Nanobody swaps against a GntR-type helix-turn-helix protein

The site on this HTH gntR-type domain-containing protein from Eubacteriales posed a problem of mixed chemistry. Leucines and methionines lay close to charged side chains and exposed loop backbone, so a binder had to cover greasy surface while accommodating polar groups that would otherwise bond to water. All structures here were modeled, and every effect on binding should be read as a prediction, not a measurement.

Target sequence: MLGINYRDGRPIYEQVVDEIEQMVVHGVLEVDSQLPSVRQMAAELSINPNTIQRAYSELENRGVIYSVKGKGNFVSPNAGALRERRVSELKQQLTELACTARELGISNAQLVQWLTGEGEDK

Starting nanobody (VHH): EVQLVESGGGLVQPGGSLRLSCAASGFTISNYAMAWFRQAPGKEREGVSGIYVSFGSTYYADSVKGRFTISSDNAKNTVYLQMNSLRPEDTAVYYCARNSGDGDGLDDAAGLDYWGKGTLVTVSS

Predicted starting complex, target first:
């Protein structure tokens, strides 16, 4: 059963996406295995089916699952590389932030100090 | 060839228990959702329970919640239905089926592409 925290500040559909993606990344779900239907998942979690539809669409956009018309949603064969793709995405995001920081005059050395957890001592 | 073979049916007194088994061959159950349906005399076939084998999500009809438990053993390629606190209204032929994904969930017979031959459960004193 997926862990949904209604007091989490994130939308419910994002929580569903993240939980399923984590199950795939950690090898809990086998490649090509069938996910619950939108209706069954919505009933299990006691949430609106439209929320599950949105979550499944996002998972498909990320390449975590694929849809087969008339058959449902399945764990993607490409999901095995998900960790490496997520690392590449994080690298790109970090690079973009670093560029913004450099435009403000912040050096690479300062950025490294921020990432290593140094406090406010100069 | 896909085959589903149910077993474990029989005659039992009210309040008794039975464990049904569904041995699958020709495919690996962990890639699918599997369901139990039943058909009582003179009634339509109805969904009883289902499991998305890899995901682990389960479904139970309201009439059996708390009394029936579905499970699987992937090493034996087998799905089980533990039926406790049986009642006369549970008397039916019980069918194991594989979900094709076409229906509106595991309680929808239209979404099931392979069926076993069924095993009879009779609950009577």
């Amino acid at each position: 059963m997926l862990g949904i925290n209604y007091r989490d500040g994130r939308p419910i559909y994002e929580q569903v996406v993240d939980e399923i993606e984590q199950m795939v990344v950690h090898g809990v779900l086998e490649v090509d295995s069938q996910l619950p239907s939108v209706r069954q998942m919505a009933a299990e979690l006691s949430i609106n089916p439209n929320t599950i539809q949105r979550a499944y669409s996002e998972l498909e956009n990320r390449g975590v699952i694929y849809s087969v018309k008339g058959k449902g949603n399945f764990v993607s064969p490409n999901a095995g590389a998900l960790r490496e793709r997520r690392v590449s995405e994080l690298k790109q995001q970090l690079t973009e932030l670093a560029c913004t920081a450099r435009e403000l005059g912040i050096s690479n050395a300062q950025l490294v100090q921020w990432l290593t957890g140094e406090g406010e001592d100069k | 060839e896909v085959q589903l073979v149910e077993s474990g049916g029989g005659l039992v007194q009210p309040g008794g228990s039975l464990r049904l088994s569904c041995a699958a061959s020709g495919f690996t159950i962990s890639n699918y959702a599997m369901a139990w349906f039943r058909q009582a005399p003179g009634k339509e076939r109805e969904g009883v329970s289902g499991i998305y084998v890899s995901f682990g999500s389960t479904y139970y009809a309201d009439s059996v919640k708390g009394r029936f438990t579905i499970s699987s053993d992937n090493a034996k390629n087998t799905v089980y239905l533990q039926m406790n606190s049986l009642r006369p209204e549970d008397t039916a032929v019980y069918y194991c089926a594989r979900n094709s994904g076409d229906g509106d969930g595991l309680d929808d017979a239209a979404g099931l592409d392979y069926w076993g031959k069924g095993t009879l459960v009779t609950v009577s004193s």

Residues are numbered sequentially along each chain, without an antibody numbering scheme. Each mutant was made from the running best, initially the starting nanobody, and compared with it.

The first mutant swapped D to Y at position 102 in CDR3, and predicted affinity held level. The backbone of D102 had hydrogen-bonded to that of target G70. Tyrosine rested against G70 instead, while binder N99 gained a hydrogen bond to target Q34. These changes may have offset one another, and the swap was not kept.

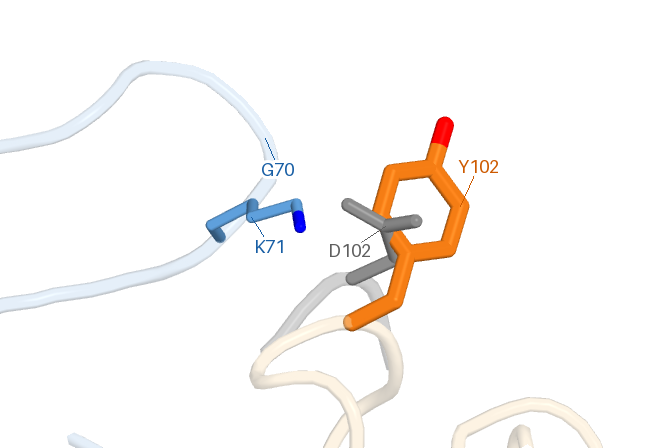
D to Y at position 102 beside target G70 and K71, with the old side chain gray, the new one orange and target residues blue. Here and below, any dashes link polar atoms that lie close in one sampled model; the text counts only contacts that most of the models share.

Swapping D to S at position 102 also left predicted affinity about the same. Serine still hydrogen-bonded to the backbone of target G70, suggesting that a negative charge was not essential here. Aspartate stayed.

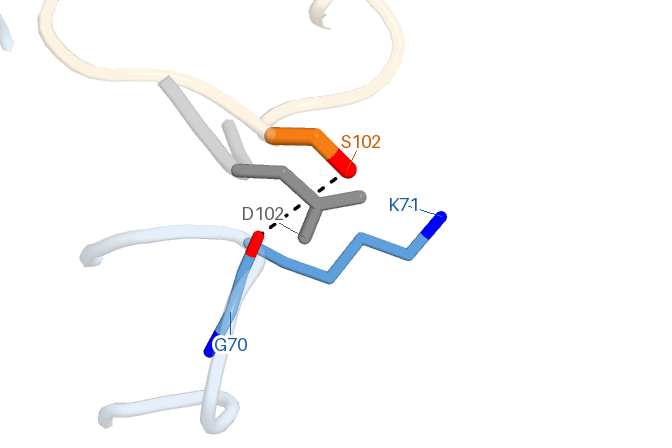
D to S at position 102, with target G70 and K71.

With S to H at position 100 in CDR3, predicted affinity hardly moved. Serine had only grazed target K71, whereas histidine lay against target F74. The new contact brought no evident benefit, and the running best was unchanged.

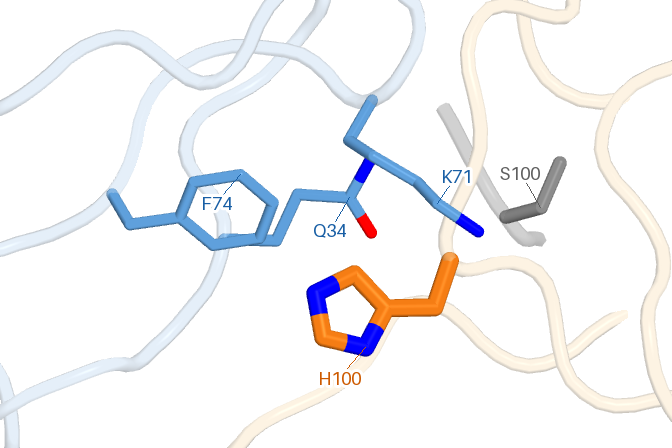
S to H at position 100, with target Q34, K71 and F74.

A CDR2 mutant combined S to I at position 54 with F to I at position 55, and predicted affinity fell sharply. S54 had hydrogen-bonded to target S33 and the backbone of E30, while F55 nestled among target L2, M23, L29, P36 and M41. The mutant could not be placed reliably. Losing the hydroxyl, the ring or both may have been responsible.

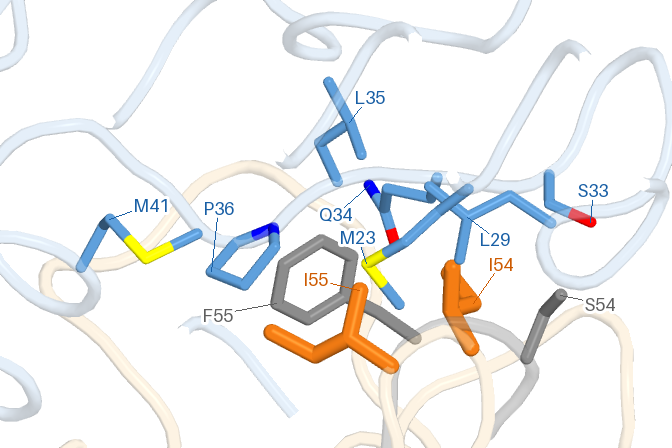
S to I at position 54 and F to I at position 55, with target M23, L29, S33, P36 and M41.

Pairing F to I at position 55 with D to Y at position 102 made predicted affinity fall. Again no dependable binding geometry emerged. Since the tyrosine swap alone had been neutral, the likelier cause was isoleucine, which is hydrophobic but lacks phenylalanine's reach and flat face.

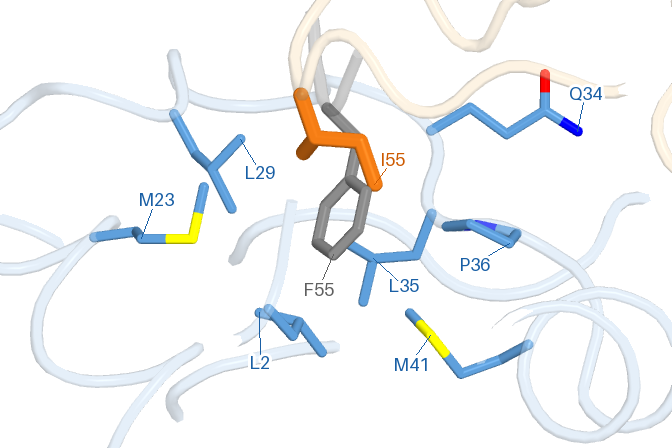
F to I at position 55, with target L2, M23, L29, P36 and M41.

For F to T at position 55 alone, predicted affinity fell steeply. The complex was too uncertain to assign contacts, but a small, polar threonine would plausibly leave bare much of the hydrophobic patch that the ring had covered. Phenylalanine was retained.

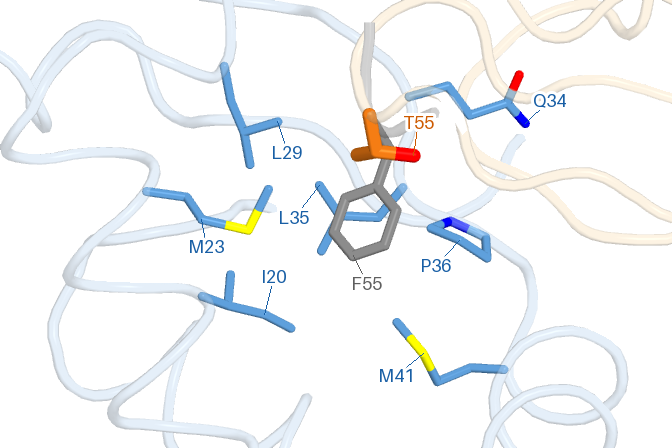
F to T at position 55, laid onto the earlier design's pose, with target I20, M23, L29, P36 and M41.

When L was swapped to Y at position 106 in CDR3, predicted affinity fell. Leucine had made only glancing contact with target R39 and Q40, and the mutant had no trustworthy placement. The contacts did not explain the loss.

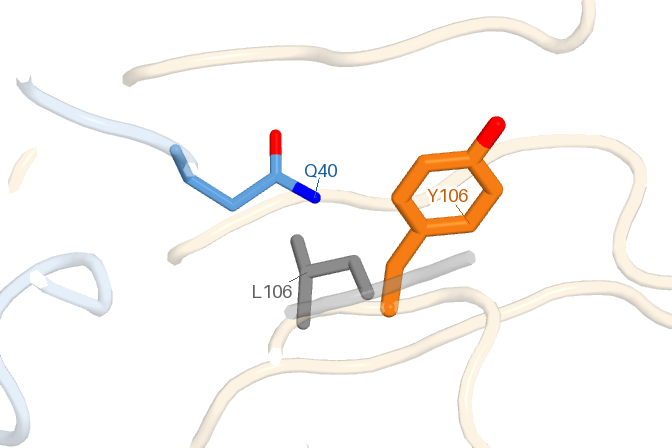
L to Y at position 106, with target Q40.

Together, Y to R at position 32 in CDR1 and D to F at position 107 in CDR3 left predicted affinity essentially unchanged. Either residue at 32 merely brushed target Q34. F107 gave up aspartate's salt bridge to target R39 and found no stable partner. Elsewhere, binder Y52 and the L106 backbone gained hydrogen bonds to target Q40, as did binder Y59 to target E44, possibly in compensation. Neither swap was kept.

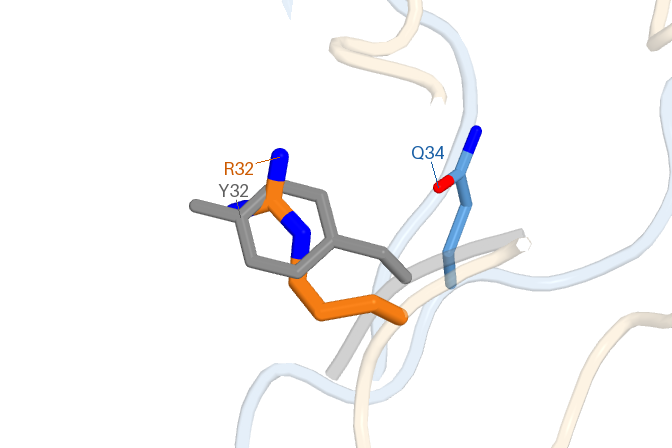
Y to R at position 32, with target Q34.

The next mutant swapped N to L at position 31 in CDR1, and predicted affinity rose sharply. The backbone hydrogen bond to the main chain of target Q34 survived, and leucine added packing against target E30 and S33. Even polar residues offer carbon surface, and covering it without sacrificing the backbone bond probably explained the gain. This mutant became the running best.

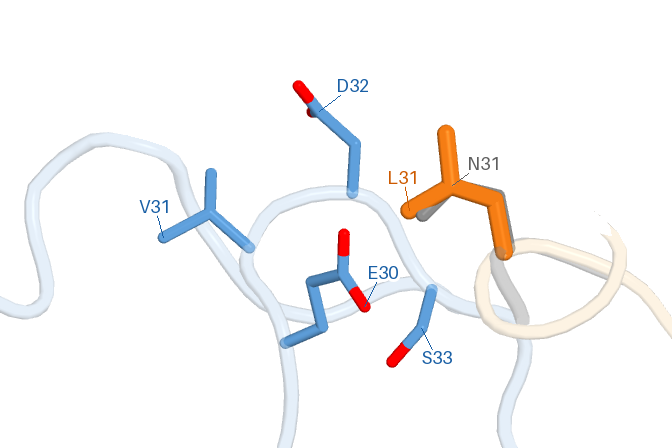
N to L at position 31, with target E30, V31, D32 and S33.

On that background, Y to Q at position 52 in CDR2 brought a large fall in predicted affinity. Tyrosine had lain across target Q34, L35, P36 and Q40 and hydrogen-bonded to the backbone of S37. The mutant gave no credible pose. Glutamine can form hydrogen bonds, but presumably could not replace the ring's broad, rigid surface.

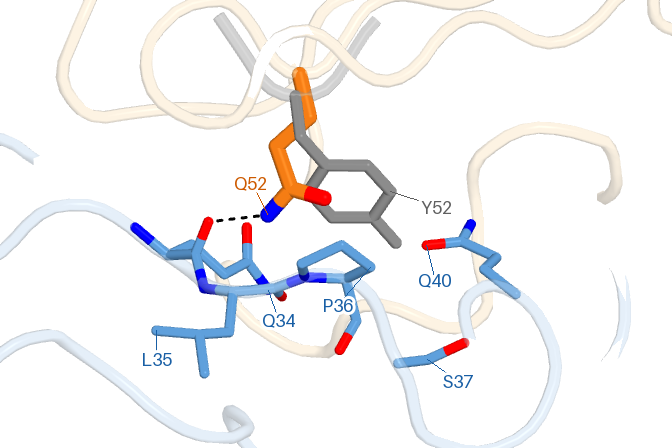
Y to Q at position 52, with target Q34, L35, P36, S37 and Q40.

With Y to H at position 59 in CDR2 and S to A at position 100, predicted affinity fell. Histidine sat more fully against target Q40 than tyrosine had, and alanine, like serine, scarcely reached target K71. These contacts offered no clear reason for the decline, and neither swap could be singled out.

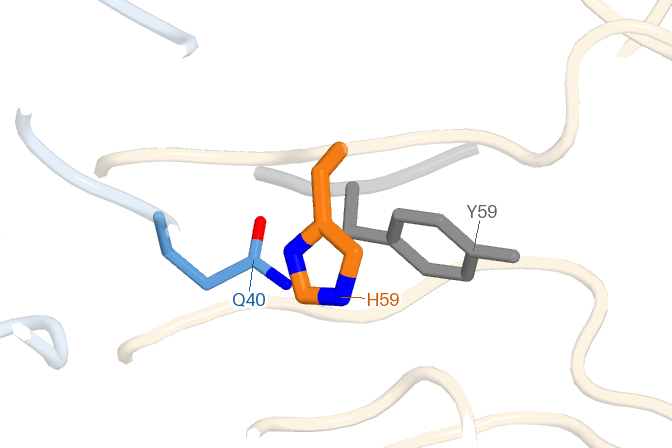
Y to H at position 59, with target Q40.

After a swap of S to Y at position 57 in CDR2, predicted affinity fell a long way. Serine's hydrogen bond to target E44 gave way to packing against target M1, P36, Q40 and E44. Binder Y52 gained a hydrogen bond to target Q40, and a backbone bond to target Q34 was lost at binder A33 and gained at G101. The extra bulk apparently suited this spot less than a small hydroxyl donor beside the carboxylate.

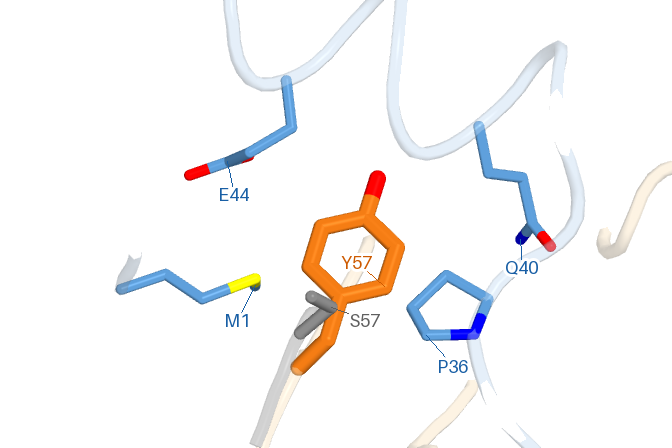
S to Y at position 57, with target M1, P36, Q40 and E44.

Another mutant carried S to R at position 57 and D to L at position 104 in CDR3, and its predicted affinity fell steeply. S57 had bonded to target E44, while D104 had packed and formed a salt bridge with target R39 and made a backbone hydrogen bond to S37. The new interface could not be modeled with confidence. Arginine, though opposite in charge to E44, may have been too large, but the leucine could also have contributed.

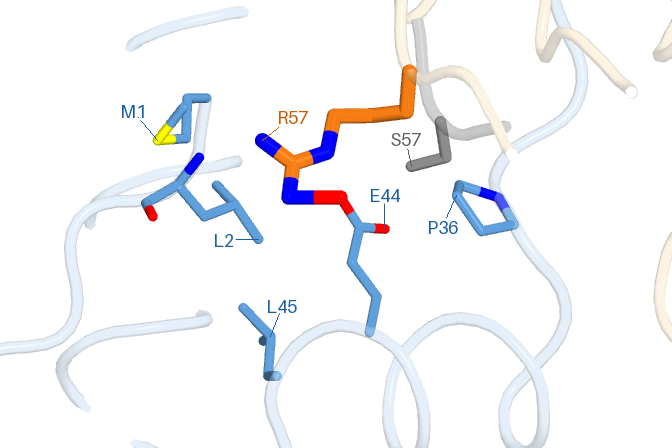
S to R at position 57, with target M1, L2, P36, E44 and L45.

Combining S to T at position 30 in CDR1 with F to Y at position 55 made predicted affinity fall. Threonine preserved the hydrogen bond to target E30. Tyrosine occupied much the same patch as phenylalanine, gaining target L35 and losing M1, while binder A33 lost its backbone bond to target Q34. A hydroxyl in greasy surroundings may have been costly, although the swaps were not tested separately.

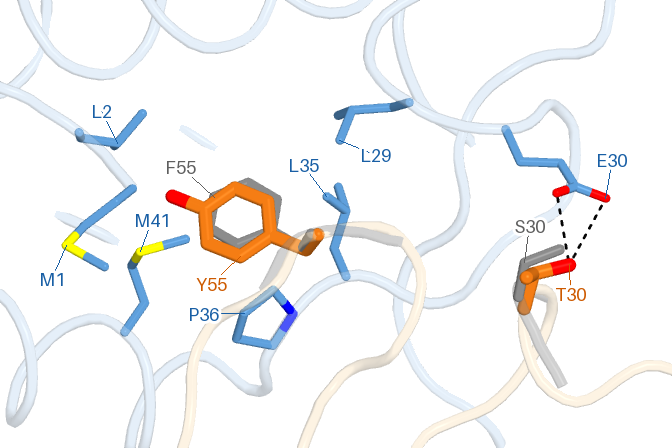
S to T at position 30 and F to Y at position 55, with target L2, L29, E30, L35, P36 and M41.

For D to W at position 104, predicted affinity stayed about level. Tryptophan leaned on target Q40, abandoning the salt bridge to R39 and the backbone bond to S37. Binder Y52 gained a hydrogen bond to Q40, binder Y59 packed there and bonded to target E44, and binder A33 lost its bond to target Q34. The exchange seemed roughly even, and aspartate stayed.

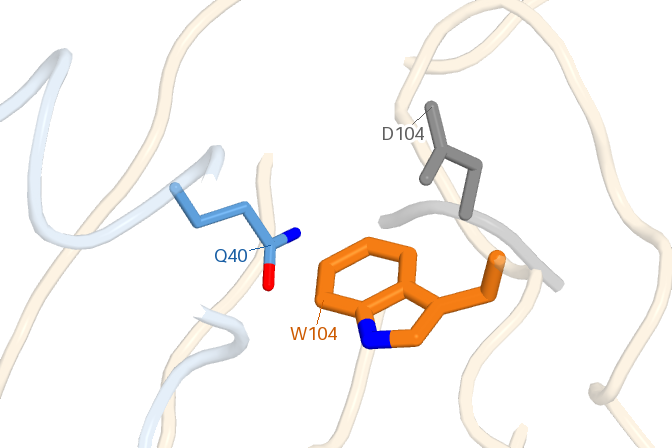
D to W at position 104 near target Q40, with the old binder laid onto the new pose.

A CDR3 mutant joined G to N at position 101 with G to W at position 105, and predicted affinity rose. G101 had only skimmed target Q34, G70, K71 and G72, whereas N101 made a backbone hydrogen bond to Q34. Position 105 traded a faint contact with target S37 for one with Q40. Binder Y52 gained a hydrogen bond to Q40, and binder A33 lost its bond to Q34. Replacing flexible glycines may have steadied the loop, but neither swap could be credited alone. Both entered the running best.

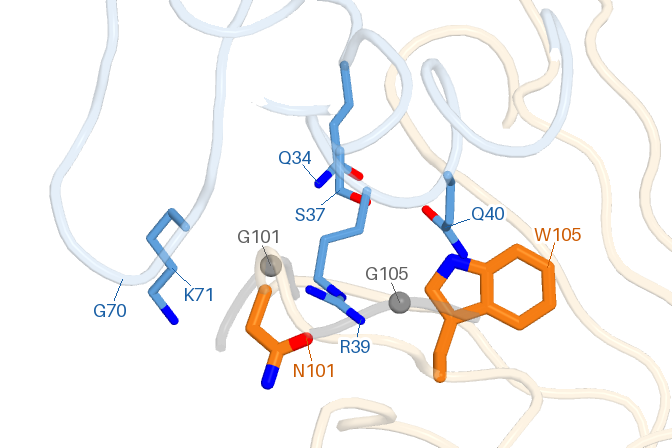
G to N at position 101 and G to W at position 105, with target Q34, S37, R39, Q40, G70 and K71.

From there, swapping D to G at position 102 made predicted affinity fall. Aspartate had packed against target G70 and K71 and shared a backbone bond with G70, while glycine made only a backbone bond with K71. Binder A33 regained its bond to target Q34, but binder N99 lost its own, and L31 lost contact with target D32. Since serine and tyrosine had been tolerated on the earlier background, missing side-chain contact or added flexibility seemed a likelier cause than lost charge.

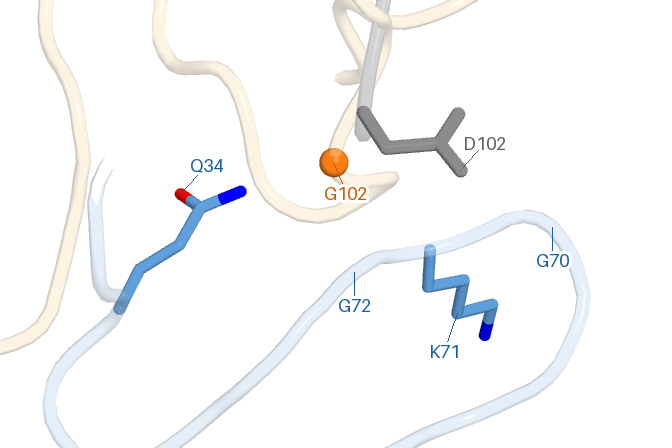
D to G at position 102, with target Q34, G70, K71 and G72.

With A to G at position 33 in CDR1 and N to G at position 101, predicted affinity fell. Both glycines made backbone hydrogen bonds to target Q34, which N101 had already bonded and A33 had only brushed. However, binder L31 lost its packing against target D32, Y52 its bond to the target S37 backbone, and N99 its bond to Q34. Looser loops might have unsettled these contacts, though each swap's share was unknown.

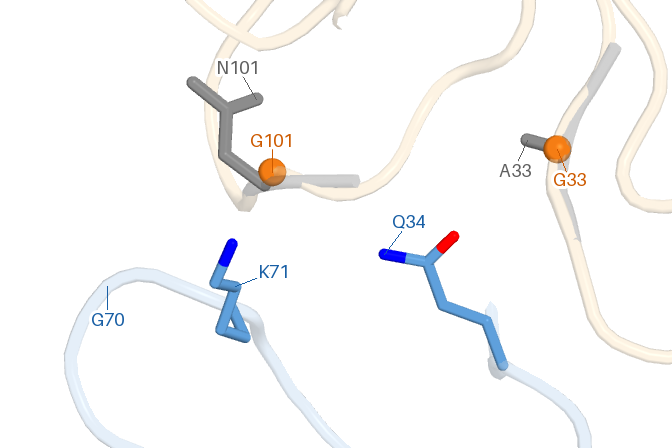
A to G at position 33 and N to G at position 101, with target Q34, G70 and K71.

The overall best design carried N to L at position 31, G to N at position 101 and G to W at position 105. Its predicted affinity was far above that of the start, and its interface was modeled with moderate confidence.

Final sequence: EVQLVESGGGLVQPGGSLRLSCAASGFTISLYAMAWFRQAPGKEREGVSGIYVSFGSTYYADSVKGRFTISSDNAKNTVYLQMNSLRPEDTAVYYCARNSNDGDWLDDAAGLDYWGKGTLVTVSS

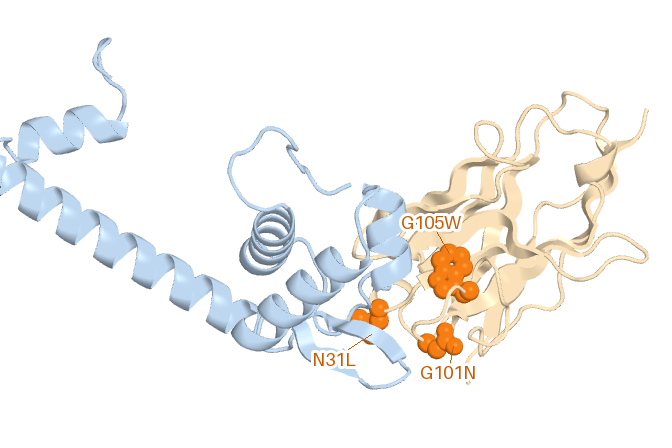
The whole final complex, with the target pale blue, the binder pale orange and side chains that differ from the start as orange spheres.

The predictions favored an aromatic core in CDR2, with binder F55 on the hydrophobic patch around target M23, L29 and M41, and binder Y52 spanning target Q34 to Q40. They also favored leucine at 31 against the target loop from E30 to S33, and a small hydrogen-bonding serine at 57 facing target E44. Binder S30 and S54 supplied further hydrogen bonds, though neither was swapped alone. In CDR3, N101 and W105 were favored as a pair, while either salt bridge to target R39 could be given up in mutants that gained other contacts. The swaps to avoid, by these predictions, were nonaromatic or more polar residues at 55, glutamine at 52, bulk at 57, tyrosine at 106, and glycine at 102 or at 33 and 101 together.